The target is an acyl carrier protein from *Streptomyces*, possibly one domain of a longer chain. Proteins of this family carry growing acyl chains between enzymes.

Target: MLVSYQTLAGYVSYHFGIEAETLRPDLTFEDLEMDSLALMELVVVIESETGIQIPDDAGEIGPHTTLAEAAAAVSRIAECAAR

The binder is a nanobody, and its starting sequence is below. Residues in both chains are numbered sequentially, not by an antibody scheme.

Starting nanobody: QVQLVESGGGLVQAGDSLRLSCAASGRTSGLYITAWFRQAPGKEREFVAAILLKTGVLYYADSVRGRFTISKDNAKNTVNLRMNSLKSEDTAIYYCAASDRKGFYYRTYPDFYNYWGQGTQVTVSS

Predicted structure:
């Protein structure tokens, strides 16, 4: 299963109440002022919506990660799990 | 220090529009977020809308989404609230507030904001 930037931005917008039109692929989670708790909550949302299990040590989703990079990281995790 | 001054309030009819402005002066370069709050008589201050000043990312309370638009004007150093389709329940004193700290979960709480304007009255008659 591929998680596009648009899909990820939708989860961020709906769950955290951010206006979707103001999100961009190059914004980092730090740009959104998300902390580690907010990032953990987002991971739970992604797992809930997609059924993908994101390992705790998958470490590629952090404050300096952009929304586009996060979508790519989740997609790679999903591809590995399907094999 | 930062000074915030609201303008644009008044008496209008239900269905009308108003535009509020918040002029910021002083040491504004340290601010991360500007928000609008409102307080109706006998009620607590209620979050209306916010803008992250660096990125333009926007937040709205559910009660105003689709009717109100927050924006900033960098040339005038103002944050504006365009209020369309006004209802009698929008009657309140509207306050501009700003914060010099980050707080992802705290943006809707008045205590998070350390600079406040004096407020401008908006009255919507039916």
């Amino acid at each position: 299963m591929l998680v596009s930037y648009q899909t990820l931005a939708g989860y961020v917008s709906y769950h955290f109440g951010i206006e979707a039109e103001t999100l961009r692929p190059d914004l980092t989670f730090e740009d959104l002022e998300m902390d580690s708790l907010a990032l953990m909550e987002l991971v739970v949302v992604i797992e809930s919506e997609t059924g993908i299990q994101i390992p705790d040590d998958a470490g590629e989703i952090g404050p300096h990660t952009t929304l586009a990079e996060a979508a790519a990281a989740v997609s790679r995790i999903a591809e590995c799990a399907a094999r | 220090q930062v000074q915030l001054v609201e303008s644009g309030g008044g008496l209008v009819q239900a269905g009308d529009s108003l535009r509020l402005s918040c002029a910021a002066s002083g040491r504004t370069s340290g601010l991360y977020i500007t928000a609008w709050f409102r307080q109706a008589p006998g009620k607590e201050r209620e979050f209306v809308a916010a803008i992250l000043l660096k990125t333009g990312v926007l937040y709205y309370a559910d009660s105003v989404r689709g009717r109100f638009t927050i924006s900033k004007d960098n040339a005038k150093n103002t944050v504006n609230l365009r209020m369309n389709s006004l209802k009698s329940e929008d009657t309140a004193i509207y306050y501009c507030a700003a914060s010099d700290r980050k707080g992802f979960y705290y943006r809707t709480y008045p205590d998070f904001y350390n600079y406040w304007g004096q407020g401008t009255q908006v009255t919507v008659s039916s």

The site combines helix residues (F16, T22, E30, D31, L32, A38, E41) with loop residues (G17, I18, E19, L23, R24, L27, E33, M34). It is a greasy surface ringed by acids, with R24 as a lone basic residue.

The starting nanobody met it with two loops. In CDR2, L52, T55, V57, L58 and Y59 ran along the target from L32 to I18. In CDR3, K102, F104 and Y105 covered E33, F16 and A38. Framework residue R65 formed a salt bridge with the target's E19.

All structures and outcomes here are a prediction model's opinion of the interface; nothing was measured in a lab.

### Variant 1: L52F, Y59V, Y105N

The first template was the starting design. Its L52 (CDR2) lay against the target's L32 and E33, and Y59 (CDR2) against I18. In CDR3, Y105 touched L37 and A38, and its side chain hydrogen-bonded to E41 and to the backbone of A38.

Together, the three mutations were predicted to be strongly deleterious, so the template stayed. The model did not settle on an interface, so the new contacts are unknown. One plausible factor is size: valine and asparagine are both much smaller than the tyrosines they replaced.

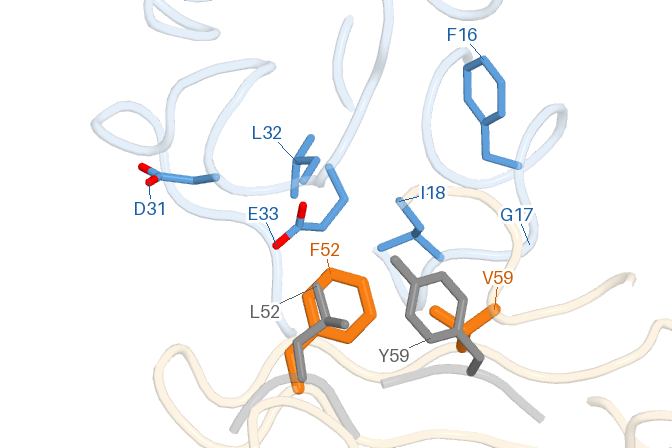
Y59V and L52F near the target's F16, G17, I18, D31, L32 and E33, with the old side chains in gray, the new ones in orange and the target's residues in blue. Each close-up shows one of several predicted models, with close polar atoms joined by dashes; some don't hold up in repeat predictions, and the text doesn't count them.

### Variant 2: Y32H, T55V

Y32, in CDR1, made only slight contact with the target's E33. T55, in CDR2, hydrogen-bonded to R24 through its backbone and rested on L27.

This pair was predicted to be beneficial and became the new template. H32 now hydrogen-bonded to E33. V55 kept the backbone bond to R24 and touched D31 as well as L27, while the unchanged V57 reached I18. A polar histidine beside an acid and a greasy valine beside a leucine both make chemical sense, but the two changes were not separated.

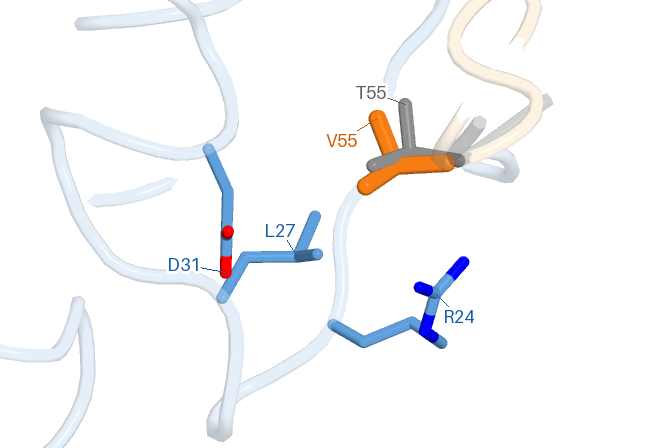
T55V beside the target's R24, L27 and D31.

### Variant 3: L58T, D111E

L58, in CDR2, paired backbone to backbone with the target's E19, made a second backbone hydrogen bond to T22, and lay against both residues. D111, in CDR3, had no lasting contact with the target.

The combination was predicted to be roughly neutral, and the template did not change. T58 kept both backbone bonds and its contact with T22, but no longer lay against E19. The surviving backbone bonds may explain why a smaller, more polar side chain cost so little.

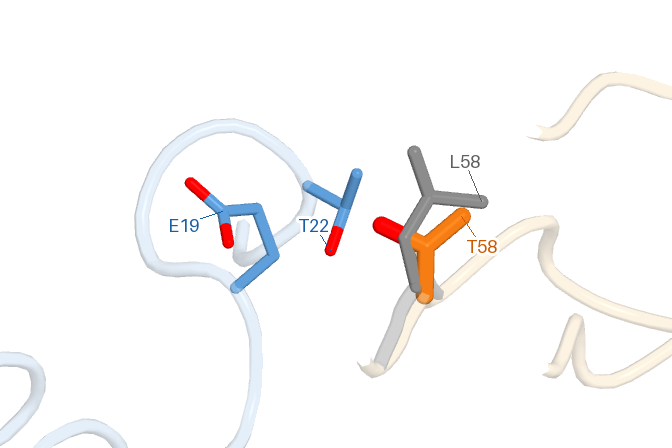
L58T beside the target's E19 and T22.

### Variant 4: L52F, L58Y

In the template, L52 sat against the target's L32, and L58 held E19 and T22 as before. Both mutations put a large aromatic ring in place of a leucine.

The variant was expected to be a far weaker binder and was dropped. With no dependable model of its interface, the cause is uncertain, though the added bulk may not have fitted at one or both positions.

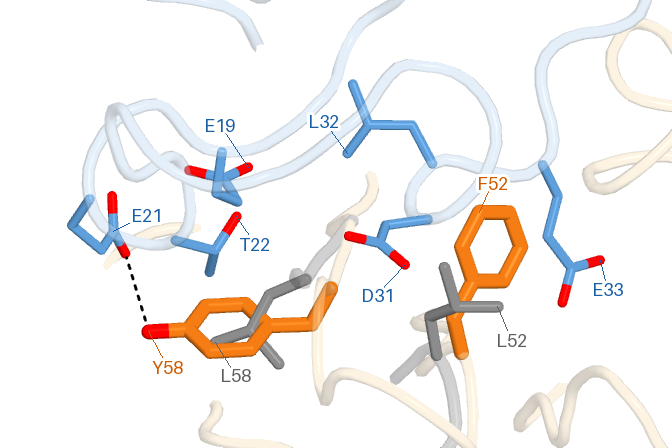
L58Y and L52F near the target's E19, E21, T22, D31, L32 and E33.

### Variant 5: Y105F, R107W

Both residues are in CDR3. Y105 touched the target's L37, A38 and E41 and hydrogen-bonded to E41 and the backbone of A38. R107 formed a salt bridge with E33 and hydrogen-bonded to the backbone of L32.

This variant was predicted to be deleterious, and the template held. F105 kept its greasy contacts and added F16, but lost both hydrogen bonds. W107 only grazed L32 and E33. The likely reason is lost polar bonding, since phenylalanine lacks tyrosine's hydroxyl and tryptophan lacks arginine's charge.

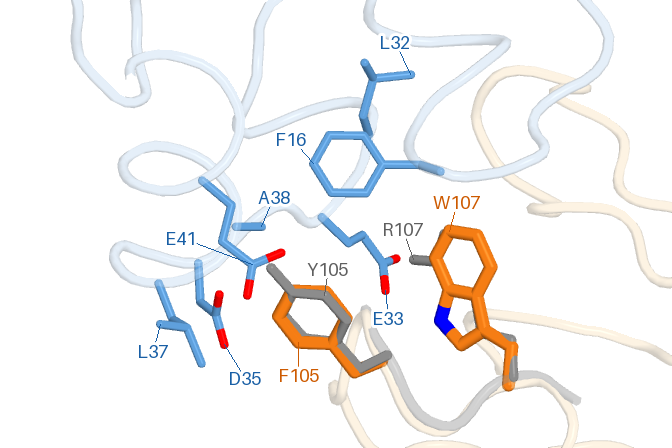
Y105F and R107W near the target's F16, L32, E33, D35, L37, A38 and E41.

### Variant 6: G56L, L58P, K102R

G56 (CDR2) brushed the target's T22, L58 kept its two backbone bonds to E19 and T22, and K102 (CDR3) lightly touched E33.

The trio was predicted to be strongly deleterious and was not carried forward. R102 gained a salt bridge with E33, but L56 touched nothing steadily, and P58 kept only its contact with T22, losing both backbone bonds. Proline is poorly suited to backbone pairing, which probably contributed.

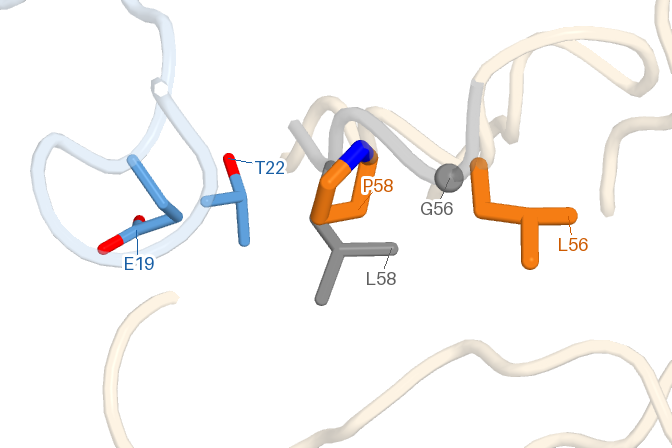
L58P and G56L beside the target's E19 and T22.

### Variant 7: L52K, F104V, Y106R

L52 rested on the target's L32. F104, in CDR3, covered F16, I18, E33, M34 and A38. Its neighbor Y106 had no steady contact.

These mutations were predicted to be beneficial, and the variant became the template. K52 formed a salt bridge with E33. V104 touched F16, L32 and M34 and paired backbone to backbone with E33, while R106 paired the same way with F16. G103 also gained a backbone bond to E33. R107 lost its salt bridge with E33, and Y105 its contact with L37. The new charge pair at K52 probably helped, though the changes came as a set.

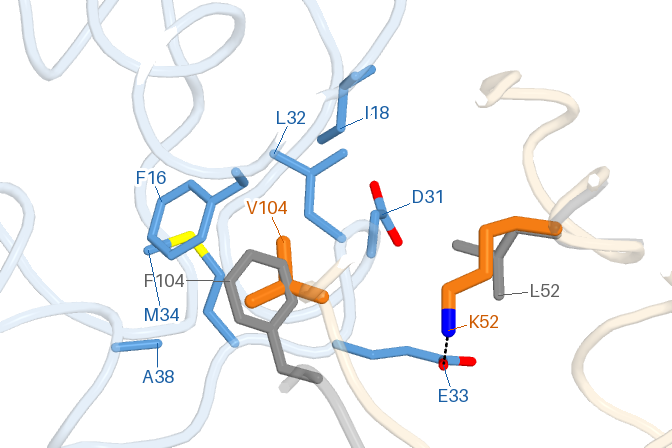
F104V and L52K near the target's F16, I18, D31, L32, E33, M34 and A38.

### Variant 8: L58T, K102R

L58 still held the target's E19 and T22 through its backbone, and K102 lay against E33. Threonine had already been tried at 58, and arginine keeps lysine's positive charge.

Even so, the variant was expected to be a much weaker binder, and the template stayed. The model gave no reliable interface for it, and the earlier contacts offer no clear explanation.

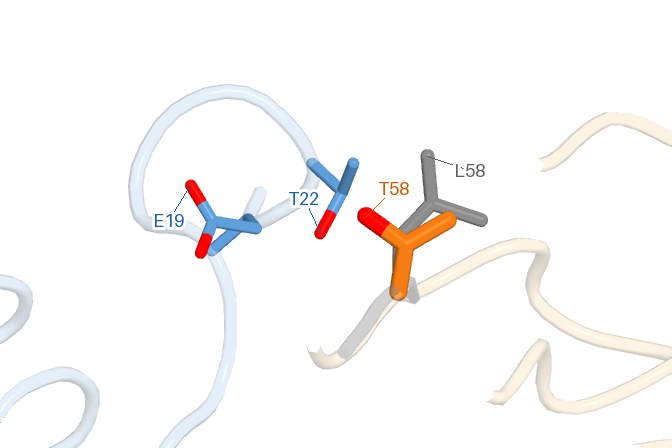
L58T beside the target's E19 and T22.

### Variant 9: L58T, D100E, K102R

This variant repeated the previous pair and added D100E in CDR3. D100 had no steady contact with the target, while L58 and K102 touched E19, T22 and E33 as before.

It too was predicted to be strongly deleterious, leaving the template in place. Its binding pose was again unresolved, so the contacts cannot say why. Lengthening an acid that did not touch the target brought no visible rescue.

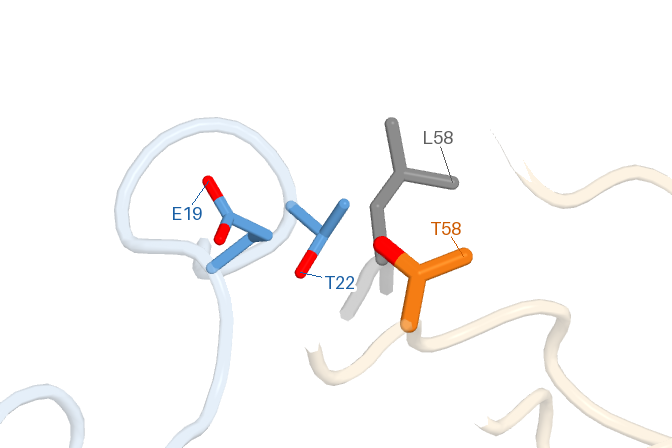
L58T, from the variant that also carried D100E and K102R, beside the target's E19 and T22.

### Variant 10: K102R, V104Q, Y105G

All three positions are in CDR3. K102 touched the target's E33. V104 lay among F16, L32 and M34 and paired with E33 through its backbone. Y105 touched F16, A38 and E41 and hydrogen-bonded to E41.

The expected result was a far weaker binder, so the template was kept. No trustworthy interface emerged. A likely factor is the loss of greasy surface, as glutamine is polar and glycine has no side chain to offer.

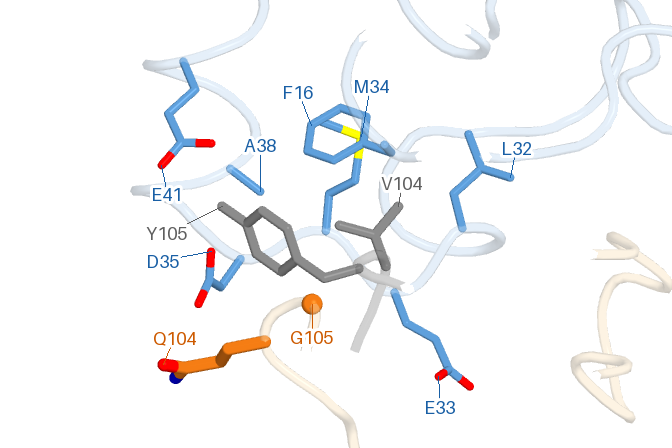
V104Q and Y105G laid onto the earlier design's pose, near the target's F16, L32, E33, M34, D35, A38 and E41.

### Variant 11: K52L, G103A, V104A

K52 held the target's E33 in a salt bridge. G103 made a backbone hydrogen bond to E33, and V104 combined its greasy contacts with backbone pairing to the same residue.

The variant was predicted to be strongly deleterious and went no further. L52 moved back onto L32, while A103 and A104 made only faint contact. The bonds to E33 from all three positions were gone, as was R106's backbone pairing with F16. Losing the charge pair and shrinking V104 probably both hurt, but their shares are unknown.

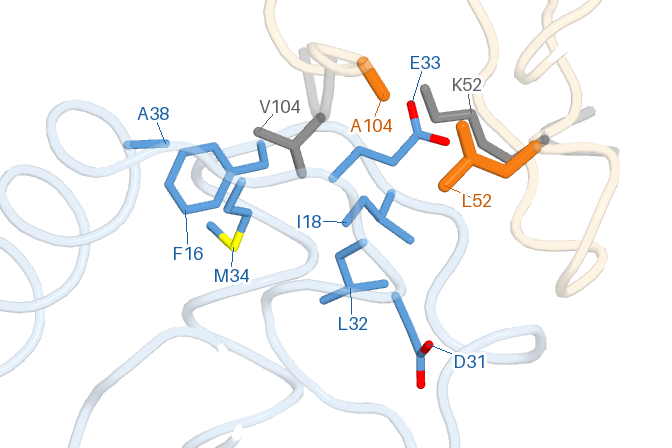
V104A and K52L near the target's F16, I18, D31, L32, E33, M34 and A38.

### Variant 12: V55I, V57D, Y59L

These mutations all fell in CDR2. V55 touched the target's L27 and D31 and bonded to R24 through its backbone. V57 lay on I18 and T22, and Y59 on G17 and I18.

The model judged the set strongly deleterious, and the template was unchanged. It proposed no interface worth reading in detail. V57D is a reasonable suspect, because it puts a negative charge next to greasy I18 on a surface rich in acids.

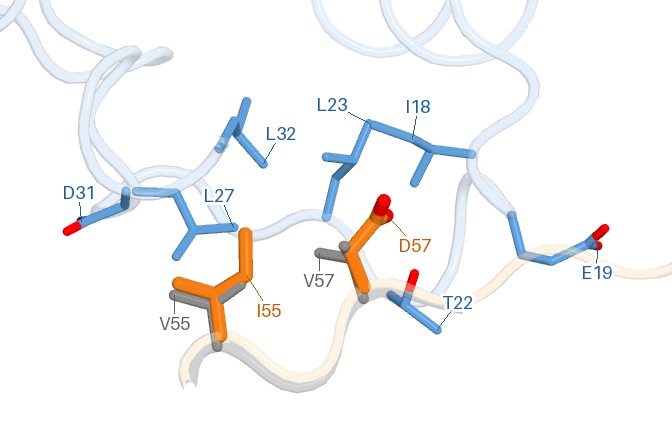
V57D and V55I laid onto the earlier design's pose, near the target's I18, E19, T22, L23, L27, D31 and L32.

### Variant 13: V57L, Y59I, R106I

V57 and Y59 made the contacts just described, and R106 paired backbone to backbone with the target's F16.

This variant was expected to be a far weaker binder and was set aside. L57 actually reached further, adding L23 and L32. I59, however, lost I18, and I106 merely skimmed F16 without the backbone pairing. The extra greasy contact at 57 apparently did not make up for those losses.

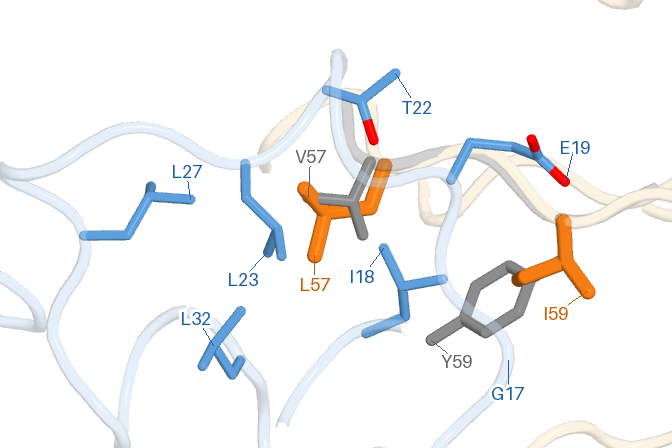
V57L and Y59I near the target's G17, I18, E19, T22, L23, L27 and L32.

### Variant 14: H32K, R106E

H32 hydrogen-bonded to the target's E33 and lay against it. R106 paired with F16 through its backbone.

The pair was predicted to be deleterious, and the template remained. K32 hardly met E33, and E106 had no steady contact. Y105 gained a hydrogen bond to H15 and R107 one to the backbone of F16, but V104 lost L32 and M34. Swapping a positive charge for a negative one at 106 may have been unfavorable near so many target acids.

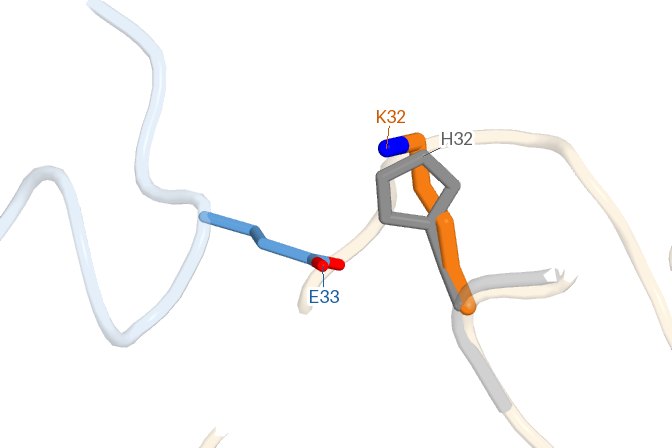
H32K beside the target's E33.

### Variant 15: L58N, V104I, Y105F

L58 held the target's E19 and T22, V104 sat among F16, L32 and M34, and Y105 hydrogen-bonded to E41 while touching F16 and A38.

Together, the mutations were predicted to be strongly deleterious, so the template carried on. The interface could not be modelled with confidence. Y105F again removed the hydroxyl, which may have contributed, but L58N and V104I cannot be ruled out.

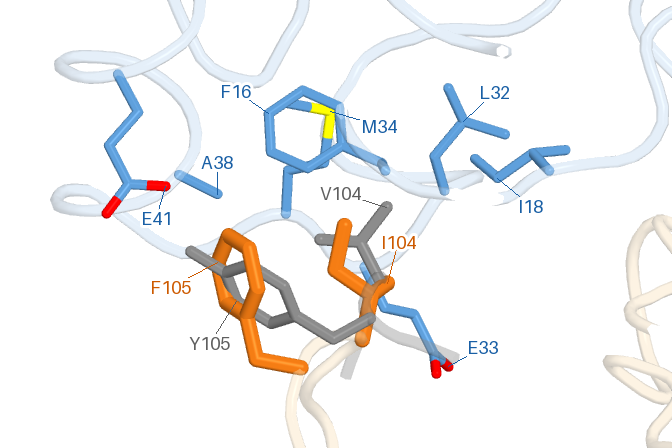
V104I and Y105F near the target's F16, I18, L32, E33, M34, A38 and E41.

### Variant 16: L58T, D100E

Here L58T came with D100E but without K102R. L58 had its usual backbone bonds to the target's E19 and T22, and D100 had no steady contact.

The prediction was again a much weaker binder, and the template stayed. The pose was too uncertain to interpret. K102R was at least not needed for L58T to appear in a failing combination.

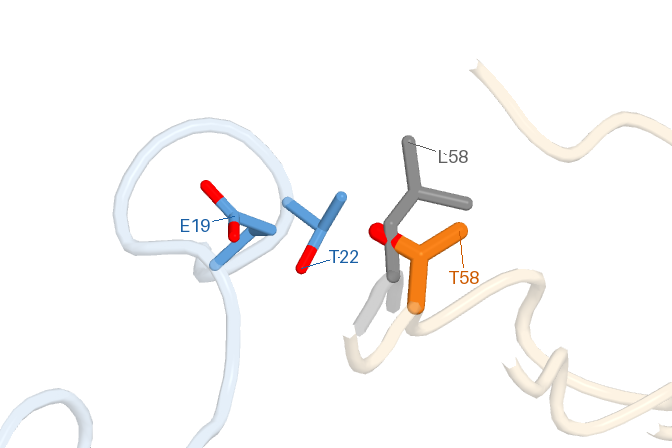
L58T, from the variant that also carried D100E, beside the target's E19 and T22.

### Variant 17: I33S, L58T, K102R

This was variant 8 with I33S added. I33, in CDR1, had no steady contact with the target. L58 and K102 held E19, T22 and E33 as before.

The trio was predicted to be beneficial and became the new template. T58 kept both backbone bonds, R102 stayed against E33, and V57 gained L32. Compared with variant 8, I33S made the difference in this setting. S33 still touched nothing on the target, so the contacts do not explain how; an effect within the nanobody is possible.

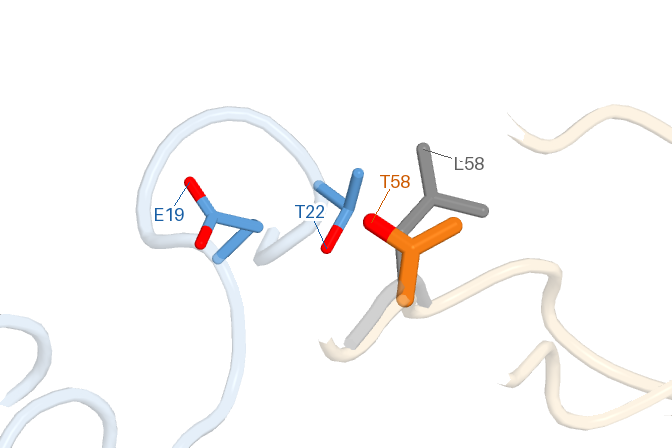
L58T, from the variant that also carried I33S and K102R, beside the target's E19 and T22.

### Variant 18: T58Y, Y59T, G103M

T58 held the target's E19 and T22 through its backbone, Y59 covered G17 and I18, and G103 made its backbone bond to E33.

The variant was predicted to be strongly deleterious, and the template was retained. No clear interface was modelled. Bulk added at 58 and 103, and lost at 59, may have upset the fit.

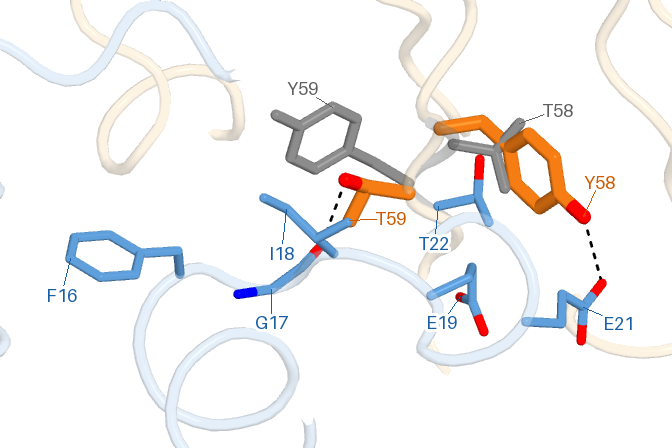
T58Y and Y59T near the target's F16, G17, I18, E19, E21 and T22.

### The final design

The best design was variant 17, which carries Y32H, I33S, L52K, T55V, L58T, K102R, F104V and Y106R relative to the start. It is expected to be a much stronger binder than the starting nanobody, and its interface was modelled with confidence.

Final nanobody: QVQLVESGGGLVQAGDSLRLSCAASGRTSGLHSTAWFRQAPGKEREFVAAIKLKVGVTYYADSVRGRFTISKDNAKNTVNLRMNSLKSEDTAIYYCAASDRRGVYRRTYPDFYNYWGQGTQVTVSS

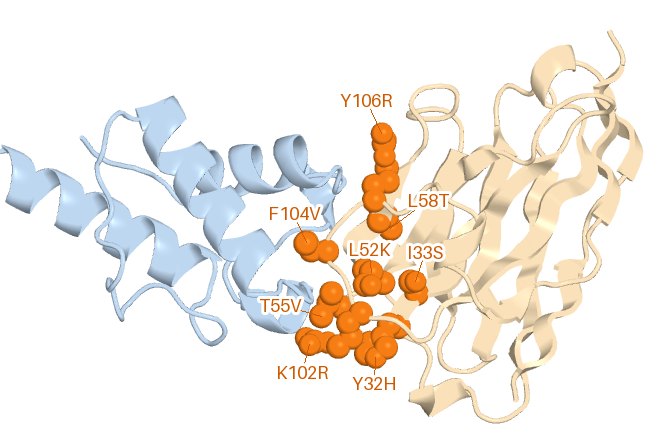
The whole final complex, with the target in pale blue, the binder in pale orange and the side chains that differ from the start as orange spheres.

### What this target wants from a binder

The predictions favor greasy side chains of the right size over the target's greasy patch, with polar or positive ones facing its acids. Binder V57 covers I18, T22 and L32, and V104 covers F16, L32 and M34. Every replacement tried for either valine in later templates came in a losing set, including larger, smaller and polar ones.

Y59 is best left as tyrosine: V, L, I and T all appeared in strongly disfavored variants. Y105 should probably stay too, since it combines greasy contact with a hydrogen bond to E41, and N, F and G all came in losing sets.

E33 is the main polar anchor. K52 pairs with its charge, H32 hydrogen-bonds to it, and R102 lies against it. Phenylalanine at 52 and lysine at 32 appeared only in losing combinations. At the edges, R65 pairs with E19 and K54 with D31; neither was varied, so keeping them is simply the cautious choice.

Backbone bonding matters as well. Position 58 should preserve its links to E19 and T22. Threonine can do so, but its success depended on its companions, while Y, P and N all came in strongly disfavored sets. V55, G103 and R106 also bond through their backbones, and changes there accompanied losses, though never alone.

What to avoid, then, is bulk at 52 or 58, a negative charge at 57 or 106, and the loss of either tyrosine. I33S adds a caution: a residue that never touches the target can still change the predicted outcome.